# Side-chain swaps in an antibody against a rubredoxin-like protein

The target was a bacterial protein containing a rubredoxin-like domain. Its site spanned loops, strands and helices, mixing aromatic and charged side chains.

Target sequence: MDNKFRCKVCGYNYGDYVWGEDGKTPSFEICPCCGTTFGHEDVTIEGIQKKRRDWISGGGKWFVEKERPSNWTMEKQLNEAGIEI

Starting antibody Fv: VH: QVQLKESGPGLVQPSQTLSLTCTVSGFSLTDYILNWVRQATGRGLEWMGGVAYLDYTYYNSALKSRLTITRDTSKSQVFLKMHSLQSEDTATYYCARLDLGGSLDEDELDAWGQGTTVTVSS VL: DIQMTQSPASLSASLGETVTIECRASEDVRGLLAWYQQKPGKSPQLLIYNADNLATGVPSRFSGSGSGTQYSLKINSLQSEDVASYFCQHIRRPPYTFGGGTKLELK

Structure prediction before any mutation:
Amino acid sequence: MDNKFRCKVCGYNYGDYVWGEDGKTPSFEICPCCGTTFGHEDVTIEGIQKKRRDWISGGGKWFVEKERPSNWTMEKQLNEAGIEI
Amino acid sequence: QVQLKESGPGLVQPSQTLSLTCTVSGFSLTDYILNWVRQATGRGLEWMGGVAYLDYTYYNSALKSRLTITRDTSKSQVFLKMHSLQSEDTATYYCARLDLGGSLDEDELDAWGQGTTVTVSS
Amino acid sequence: DIQMTQSPASLSASLGETVTIECRASEDVRGLLAWYQQKPGKSPQLLIYNADNLATGVPSRFSGSGSGTQYSLKINSLQSEDVASYFCQHIRRPPYTFGGGTKLELK
Repeated sequence: MDNKFRCKVCGYNYGDYVWGEDGKTPSFEICPCCGTTFGHEDVTIEGIQKKRRDWISGGGKWFVEKERPSNWTMEKQLNEAGIEI
Repeated sequence: QVQLKESGPGLVQPSQTLSLTCTVSGFSLTDYILNWVRQATGRGLEWMGGVAYLDYTYYNSALKSRLTITRDTSKSQVFLKMHSLQSEDTATYYCARLDLGGSLDEDELDAWGQGTTVTVSS
Repeated sequence: DIQMTQSPASLSASLGETVTIECRASEDVRGLLAWYQQKPGKSPQLLIYNADNLATGVPSRFSGSGSGTQYSLKINSLQSEDVASYFCQHIRRPPYTFGGGTKLELK
């Protein structure tokens, strides 16, 4: 359940289904953390991994900086999402 | 350099089906979302829909029942097909590459065609 | 669908003035808001993304601000080449609705 609310790329908890309740219907909403469009960059495992590498290489910058929580770190978010790098 | 160009009929009759082609160059269509946006004369812009990776599509709900967007990446073309045209469909139709997620390594986040004007006779 | 209300619909200003254009969304768009400039007879072009980030090549006299449901585009020191129509657009979720536009003219 919580994994269906998380961006597949960066692990941000979007707070709503990113690929629908069925896991197969992309919302085409945009992750405010990494900028992934749900239904474009995250369609394949290879796409997810590529976008993640680019995002990490860029220092884990927020796409919408104003949405970044206080005390946020990239490592804490990835760990909470179960994403190993 | 990135270029997009719309083509299609300039004049159509009510109830007919509109078919437009967007031809792109300077980038691989496979990796980008392509959108259709229209603008009626003297009115605002209306986002119509788009086609994304592996042909995932998404549409404005107001148009979804009569709108189909497809692409042929080998020909660098995106297509718009819209049934049951009426006079309110008279507009300039744009195709646009909009990287509003900032996810791709591009200097420009938007690229637009020059638009093609479609008049639905009354 | 998220509605975008843009004001004013038209605006006349003199060279060198500062002008502000407002955009209100019917729901929180979380800063996922863009501003476009469309000069007469031309396609739209992106000015501002994510509420306050200038697109490449956009003069610094343009700035964006806002959060939640209320956003503004500000043009400092108006130039003659700024005569255009301006549109906001949210990208919170489809449909990616535009505001109704603001036509800017010189006095």

All structures and effects on binding below were computed predictions, not measurements. Numbering runs sequentially along each chain; antibody residues are marked heavy or light, and all others belong to the target.

Initially, the heavy chain gathered around target His40 and Val43, the light chain reached Glu29, Phe63 and Glu67, and both touched Phe28.

## Trial 1: heavy aspartate 105 to asparagine, heavy aspartate 107 to glutamate

Against the running best, still the starting design, these swaps likely tied on binding and were dropped. Neither position had a steady target contact before or after, which may explain why removing one charge and extending another mattered little.

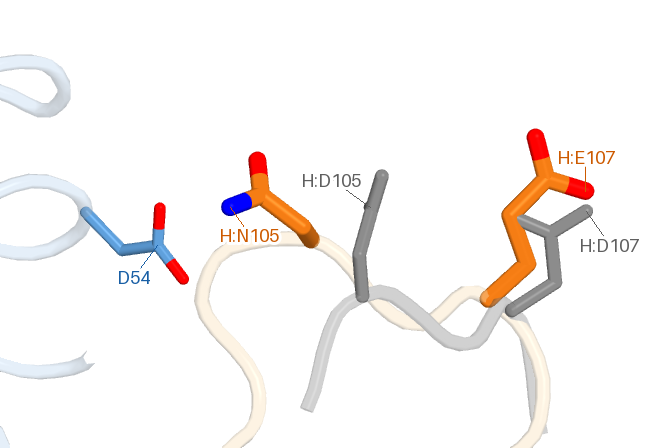
Heavy aspartate 105 to asparagine and aspartate 107 to glutamate, old side chains gray and new orange, with target Asp54 blue. The close-ups each come from a single predicted structure, whose polar contacts are dashed; the text follows the consensus of the predictions, so the two can differ.

## Trial 2: heavy glutamate 106 to proline, light glycine 31 to tyrosine

With these swaps, predicted affinity rose sharply, and both were kept. Where glycine had offered no side chain, light Tyr31 lay against target Val64, Lys66 and Glu67, while light Leu32 gave up its packing on Val64. The broad ring plausibly covered valine and the hydrocarbon stems of the charged residues. Heavy position 106 made no steady contact either way, although proline may have helped by stiffening its loop.

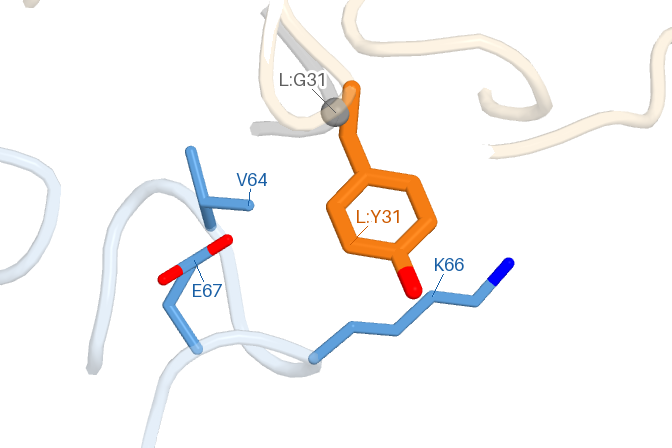
Light glycine 31 to tyrosine, with target Val64, Lys66 and Glu67.

## Trial 3: heavy tyrosine 32 to tryptophan, heavy isoleucine 33 to asparagine, light proline 94 to alanine

Modelled in complex, this variant seemed a much weaker binder. Heavy Asn33 still met target His40 but lost Thr37, and light Ala94 only grazed Phe28, where proline had packed. Heavy position 32 remained peripheral. Lost nonpolar packing was a plausible cause.

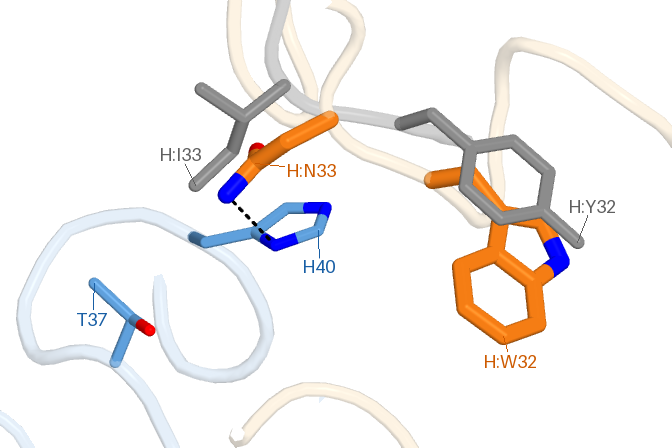
Heavy isoleucine 33 to asparagine and tyrosine 32 to tryptophan, with target Thr37 and His40.

## Trial 4: heavy tyrosine 58 to glutamate, heavy leucine 100 to histidine

Against the running best, this pair likely tied on binding. Heavy Glu58 still rested on target Phe28, suggesting that the tyrosine ring was dispensable. Heavy His100, like leucine, only brushed Phe63.

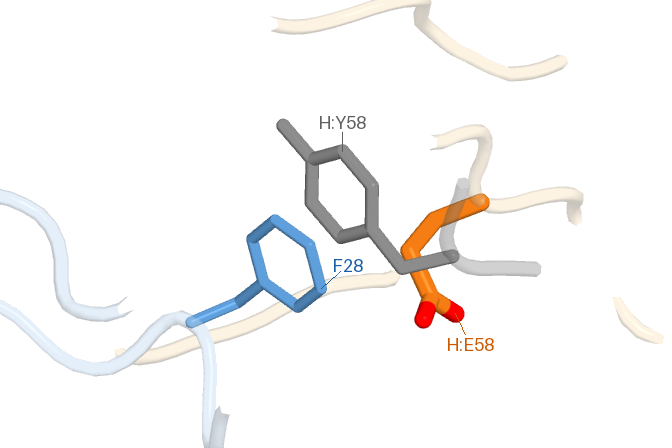
Heavy tyrosine 58 to glutamate, with target Phe28.

## Trial 5: heavy tyrosine 53 to leucine, heavy tyrosine 58 to leucine

When both leucines went in, predicted affinity held. Heavy Leu53 stayed against target His40 but lost a backbone hydrogen bond to it, along with packing on Val43 and Thr44. Heavy Leu58 preserved the Phe28 contact, and heavy Ile33 shifted from Thr37 to Phe28, perhaps compensating.

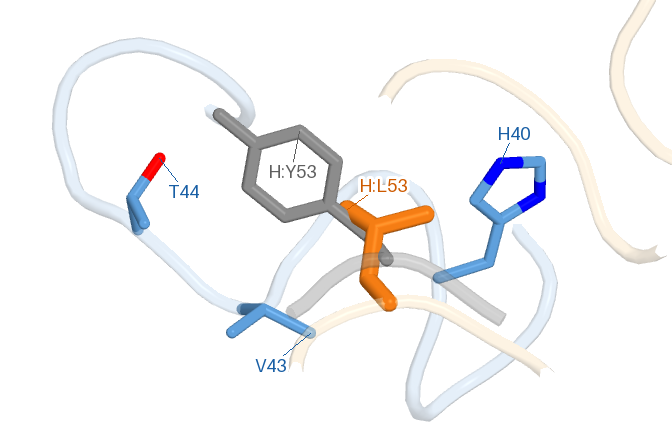
Heavy tyrosine 53 to leucine, with target His40, Val43 and Thr44.

## Trial 6: light arginine 30 to methionine, light tyrosine 31 to serine

The modelled variant appeared to bind more weakly. Light Met30 touched target Glu67 without arginine's salt bridge, and the small light Ser31 scarcely reached Val64 and Lys66. Either lost charge pairing or lost ring coverage could have been responsible.

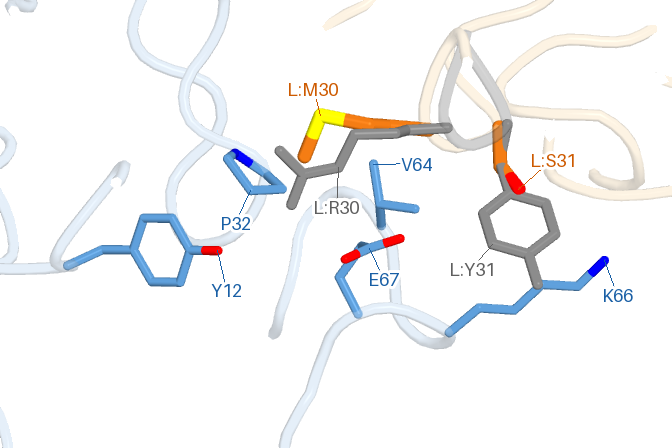
Light arginine 30 to methionine and tyrosine 31 to serine, with target Tyr12, Val64, Lys66 and Glu67.

## Trial 7: heavy tyrosine 58 to alanine, heavy leucine 104 to proline

These swaps likely beat the running best on binding and were carried forward. Even heavy Ala58 reached target Phe28. Heavy Pro104 lost leucine's contact with Asp54, while light Arg30 added packing against Glu67. The contacts did not clearly explain the gain; proline may have favored a useful loop shape.

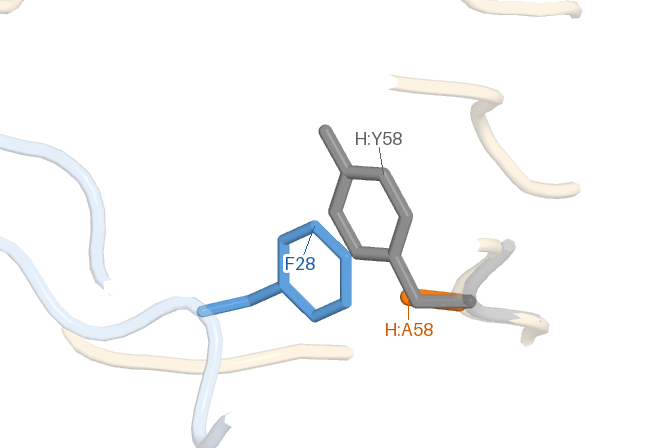
Heavy tyrosine 58 to alanine, with target Phe28.

## Trial 8: heavy leucine 54 to phenylalanine, light arginine 92 to glutamine

With this pair, predicted affinity fell steeply. Light Arg92 had formed a salt bridge with target Glu29 and a hydrogen bond with Tyr14; the shorter, neutral glutamine made neither. Heavy Phe54 retained Val43, but heavy Ala52 and Ala58 left Phe28, so the bulkier ring may have shared the blame.

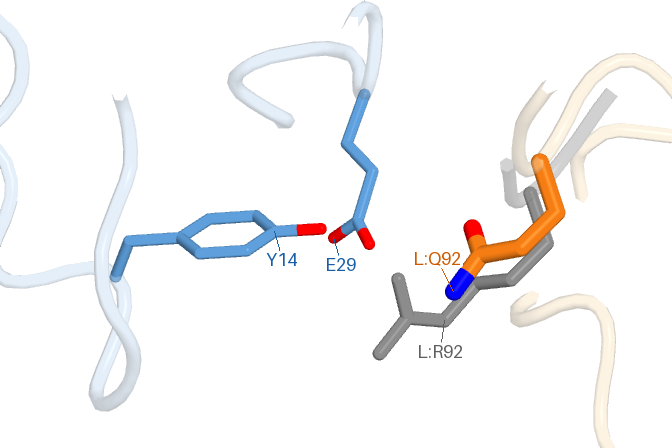
Light arginine 92 to glutamine, with target Tyr14 and Glu29.

## Trial 9: heavy aspartate 99 to asparagine, heavy leucine 100 to phenylalanine, heavy leucine 109 to tyrosine

Modelled with the target, this variant seemed a stronger binder and became the running best. Heavy Asp99 had placed a negative charge near target Glu41, whereas neutral asparagine hydrogen-bonded to His40. Heavy Phe100 and Tyr109 both settled against Phe63, which the leucines had grazed or missed, and the heavy Gly101 backbone bonded to Lys51. Reduced repulsion and aromatic packing could both have contributed.

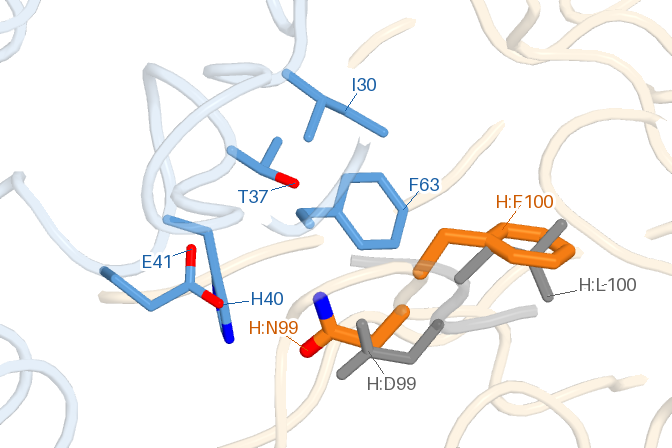
Heavy leucine 100 to phenylalanine and aspartate 99 to asparagine, with target His40, Glu41 and Phe63.

## Trial 10: light leucine 32 to serine, light asparagine 50 to isoleucine

Against the running best, these swaps likely lost heavily on binding. Light Ile50 packed against target Phe63 and Val64, but its side chain could not replace asparagine's hydrogen bond to the Phe63 backbone. Light Ser32 lost leucine's marginal contacts. Heavy Asn99, Gly101 and Tyr109 also lost interactions, suggesting a wider disturbance.

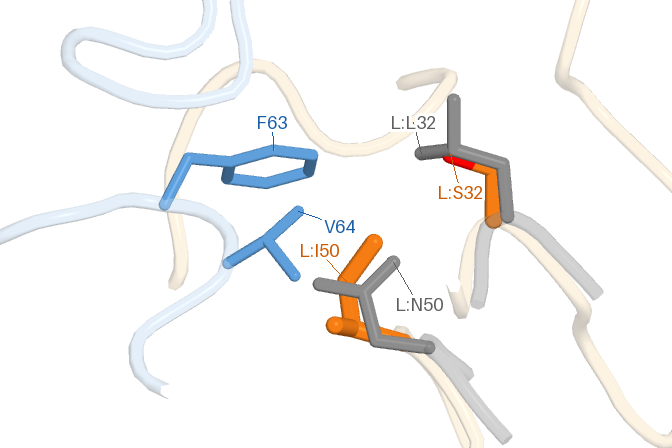
Light asparagine 50 to isoleucine and leucine 32 to serine, with target Phe63 and Val64.

## Trial 11: heavy tyrosine 53 to asparagine, light arginine 30 to tyrosine

After these swaps, computed affinity held. Heavy Asn53 kept tyrosine's contacts and added a hydrogen bond to the target His40 backbone, while light Tyr30 forfeited the Glu67 salt bridge. Either the effects cancelled or neither mattered much.

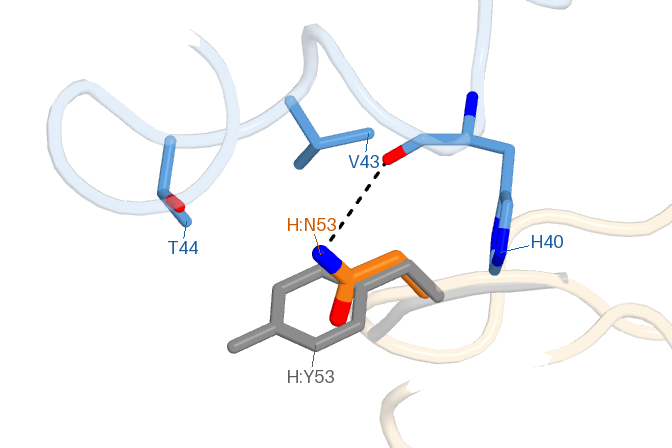
Heavy tyrosine 53 to asparagine, with target His40, Val43 and Thr44.

## Trial 12: heavy tyrosine 56 to aspartate, heavy glycine 102 to glutamate, light tyrosine 31 to histidine

In the modelled complex, this variant seemed a weaker binder. Heavy Asp56 touched target Phe28 but abandoned Trp19, Pro26 and Val43, a nonpolar patch presumably better suited to tyrosine. Heavy Glu102, as marginal in contact as glycine, brought negative charge near Glu41. Light His31 retained Val64 and Lys66 and hydrogen-bonded to Glu67, making it a less obvious cause.

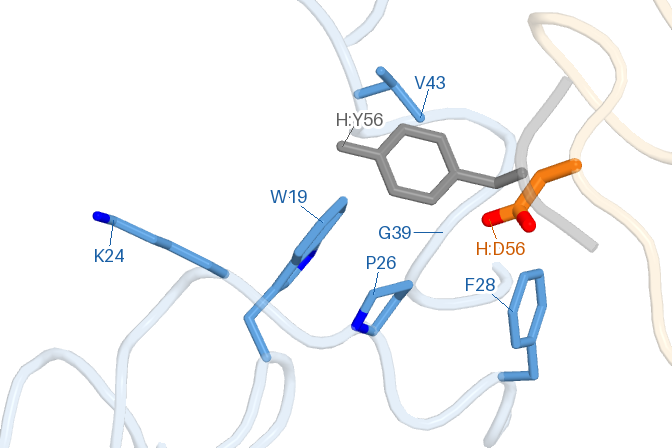
Heavy tyrosine 56 to aspartate, with target Trp19, Pro26, Phe28 and Val43.

## Trial 13: heavy phenylalanine 100 to leucine, light tyrosine 96 to valine

This pair likely lost to the running best on binding. Heavy Leu100 no longer packed against target Phe63, nor did heavy Tyr109, hinting that the two rings had supported each other. Light Val96 also lost tyrosine's hydrogen bond to the Phe28 backbone, so the cost could not be apportioned.

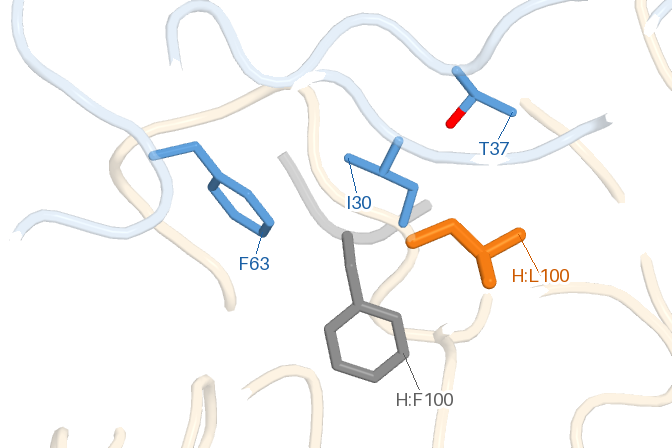
Heavy phenylalanine 100 to leucine, with target Ile30, Thr37 and Phe63.

## Trial 14: heavy tyrosine 32 to phenylalanine, heavy tyrosine 53 to serine

With both swaps installed, predicted affinity held. Heavy Phe32, like tyrosine, merely skimmed target His40. Heavy Ser53 stayed against His40 and Val43 and added hydrogen bonds to His40, suggesting that a small polar residue could replace the ring.

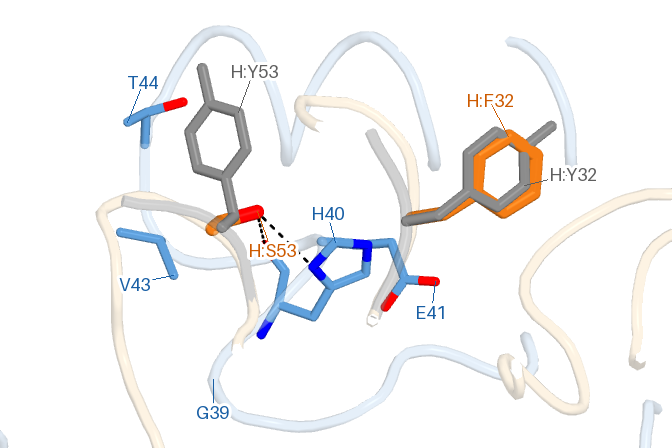
Heavy tyrosine 53 to serine and tyrosine 32 to phenylalanine, with target His40 and Val43.

## Trial 15: heavy tyrosine 53 to leucine, heavy asparagine 99 to threonine

As modelled, this variant appeared to bind less well. Both positions lost hydrogen bonds to target His40, although heavy Leu53 kept its packing. That leucine had been tolerated in trial 5, in a different background, so losing heavy Asn99 was the likelier cause.

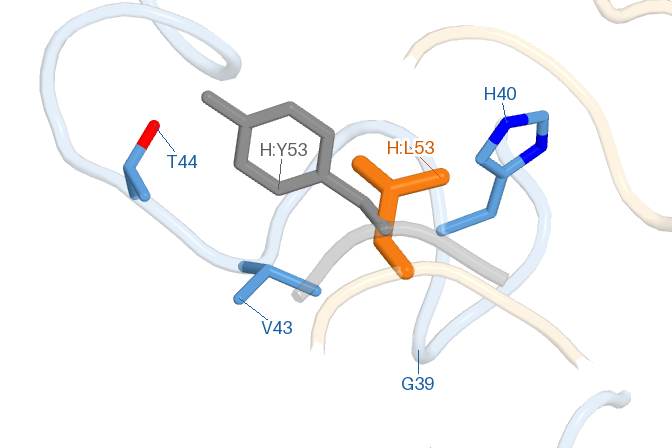
Heavy tyrosine 53 to leucine, with target His40 and Val43.

## Trial 16: heavy isoleucine 33 to leucine, heavy leucine 54 to tyrosine

Against the running best, these swaps likely lost on binding. Heavy Leu33 left target Thr37 and hardly reached His40, suggesting that isoleucine's branching mattered. Heavy Tyr54 retained Val43, but nearby contacts with Trp19, Phe28 and His40 disappeared, possibly through crowding.

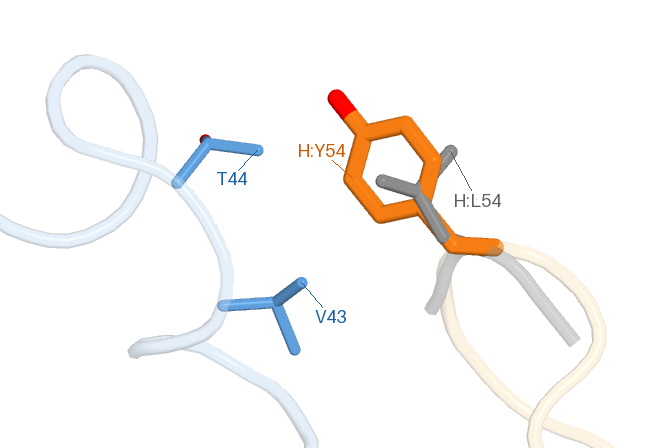
Heavy leucine 54 to tyrosine, with target Val43 and Thr44.

## Trial 17: heavy isoleucine 33 to asparagine, heavy phenylalanine 100 to tyrosine

When these swaps went in, predicted affinity dropped sharply. Heavy Asn33 traded packing on target Thr37 and His40 for a hydrogen bond to His40, and heavy Tyr100 only grazed Phe63. Added polarity apparently suited one or both positions poorly.

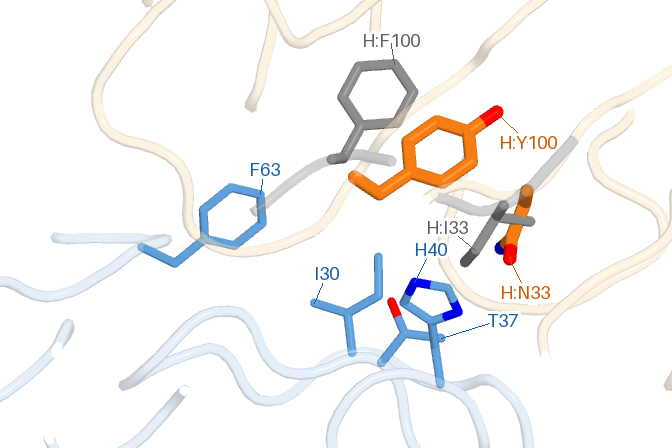
Heavy phenylalanine 100 to tyrosine and isoleucine 33 to asparagine, with target Thr37, His40 and Phe63.

## The swaps carried forward

The overall best design emerged from trial 9 and was predicted to bind far better than the start. It carried light Tyr31 and heavy Ala58, Asn99, Phe100, Pro104, Pro106 and Tyr109.

Final sequence: VH: QVQLKESGPGLVQPSQTLSLTCTVSGFSLTDYILNWVRQATGRGLEWMGGVAYLDYTAYNSALKSRLTITRDTSKSQVFLKMHSLQSEDTATYYCARLNFGGSPDPDEYDAWGQGTTVTVSS VL: DIQMTQSPASLSASLGETVTIECRASEDVRYLLAWYQQKPGKSPQLLIYNADNLATGVPSRFSGSGSGTQYSLKINSLQSEDVASYFCQHIRRPPYTFGGGTKLELK

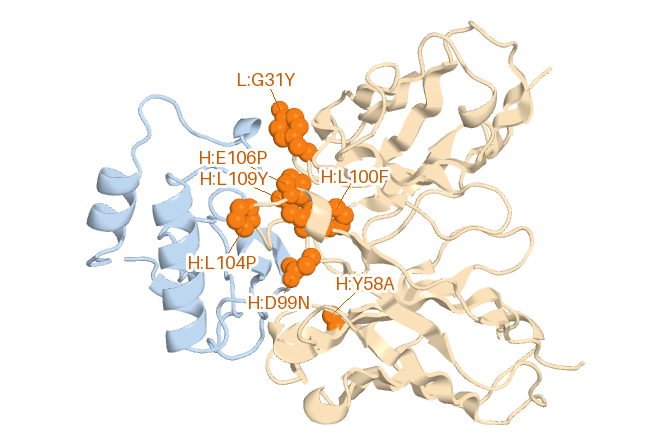
The final complex, with the target pale blue, the binder pale orange and changed side chains as orange spheres.

Because swaps came in groups, individual preferences remained inferences. The predictions favored aromatic rings at heavy 100 and 109 against target Phe63, at light 31 over Val64, Lys66 and Glu67, and at heavy 56 against Trp19, Pro26 and Val43. They also favored heavy Ile33 and neutral heavy Asn99 beside His40, positive light Arg92 opposite Glu29, and light Asn50 and Tyr96 bonding to the target backbone. Heavy positions 53 and 58 tolerated varied side chains.

The predictions argued against acidic residues near target Glu41, aromatic bulk at heavy 54, added polarity in place of heavy Ile33 or Phe100, and nonpolar replacements for light Asn50 or Tyr96.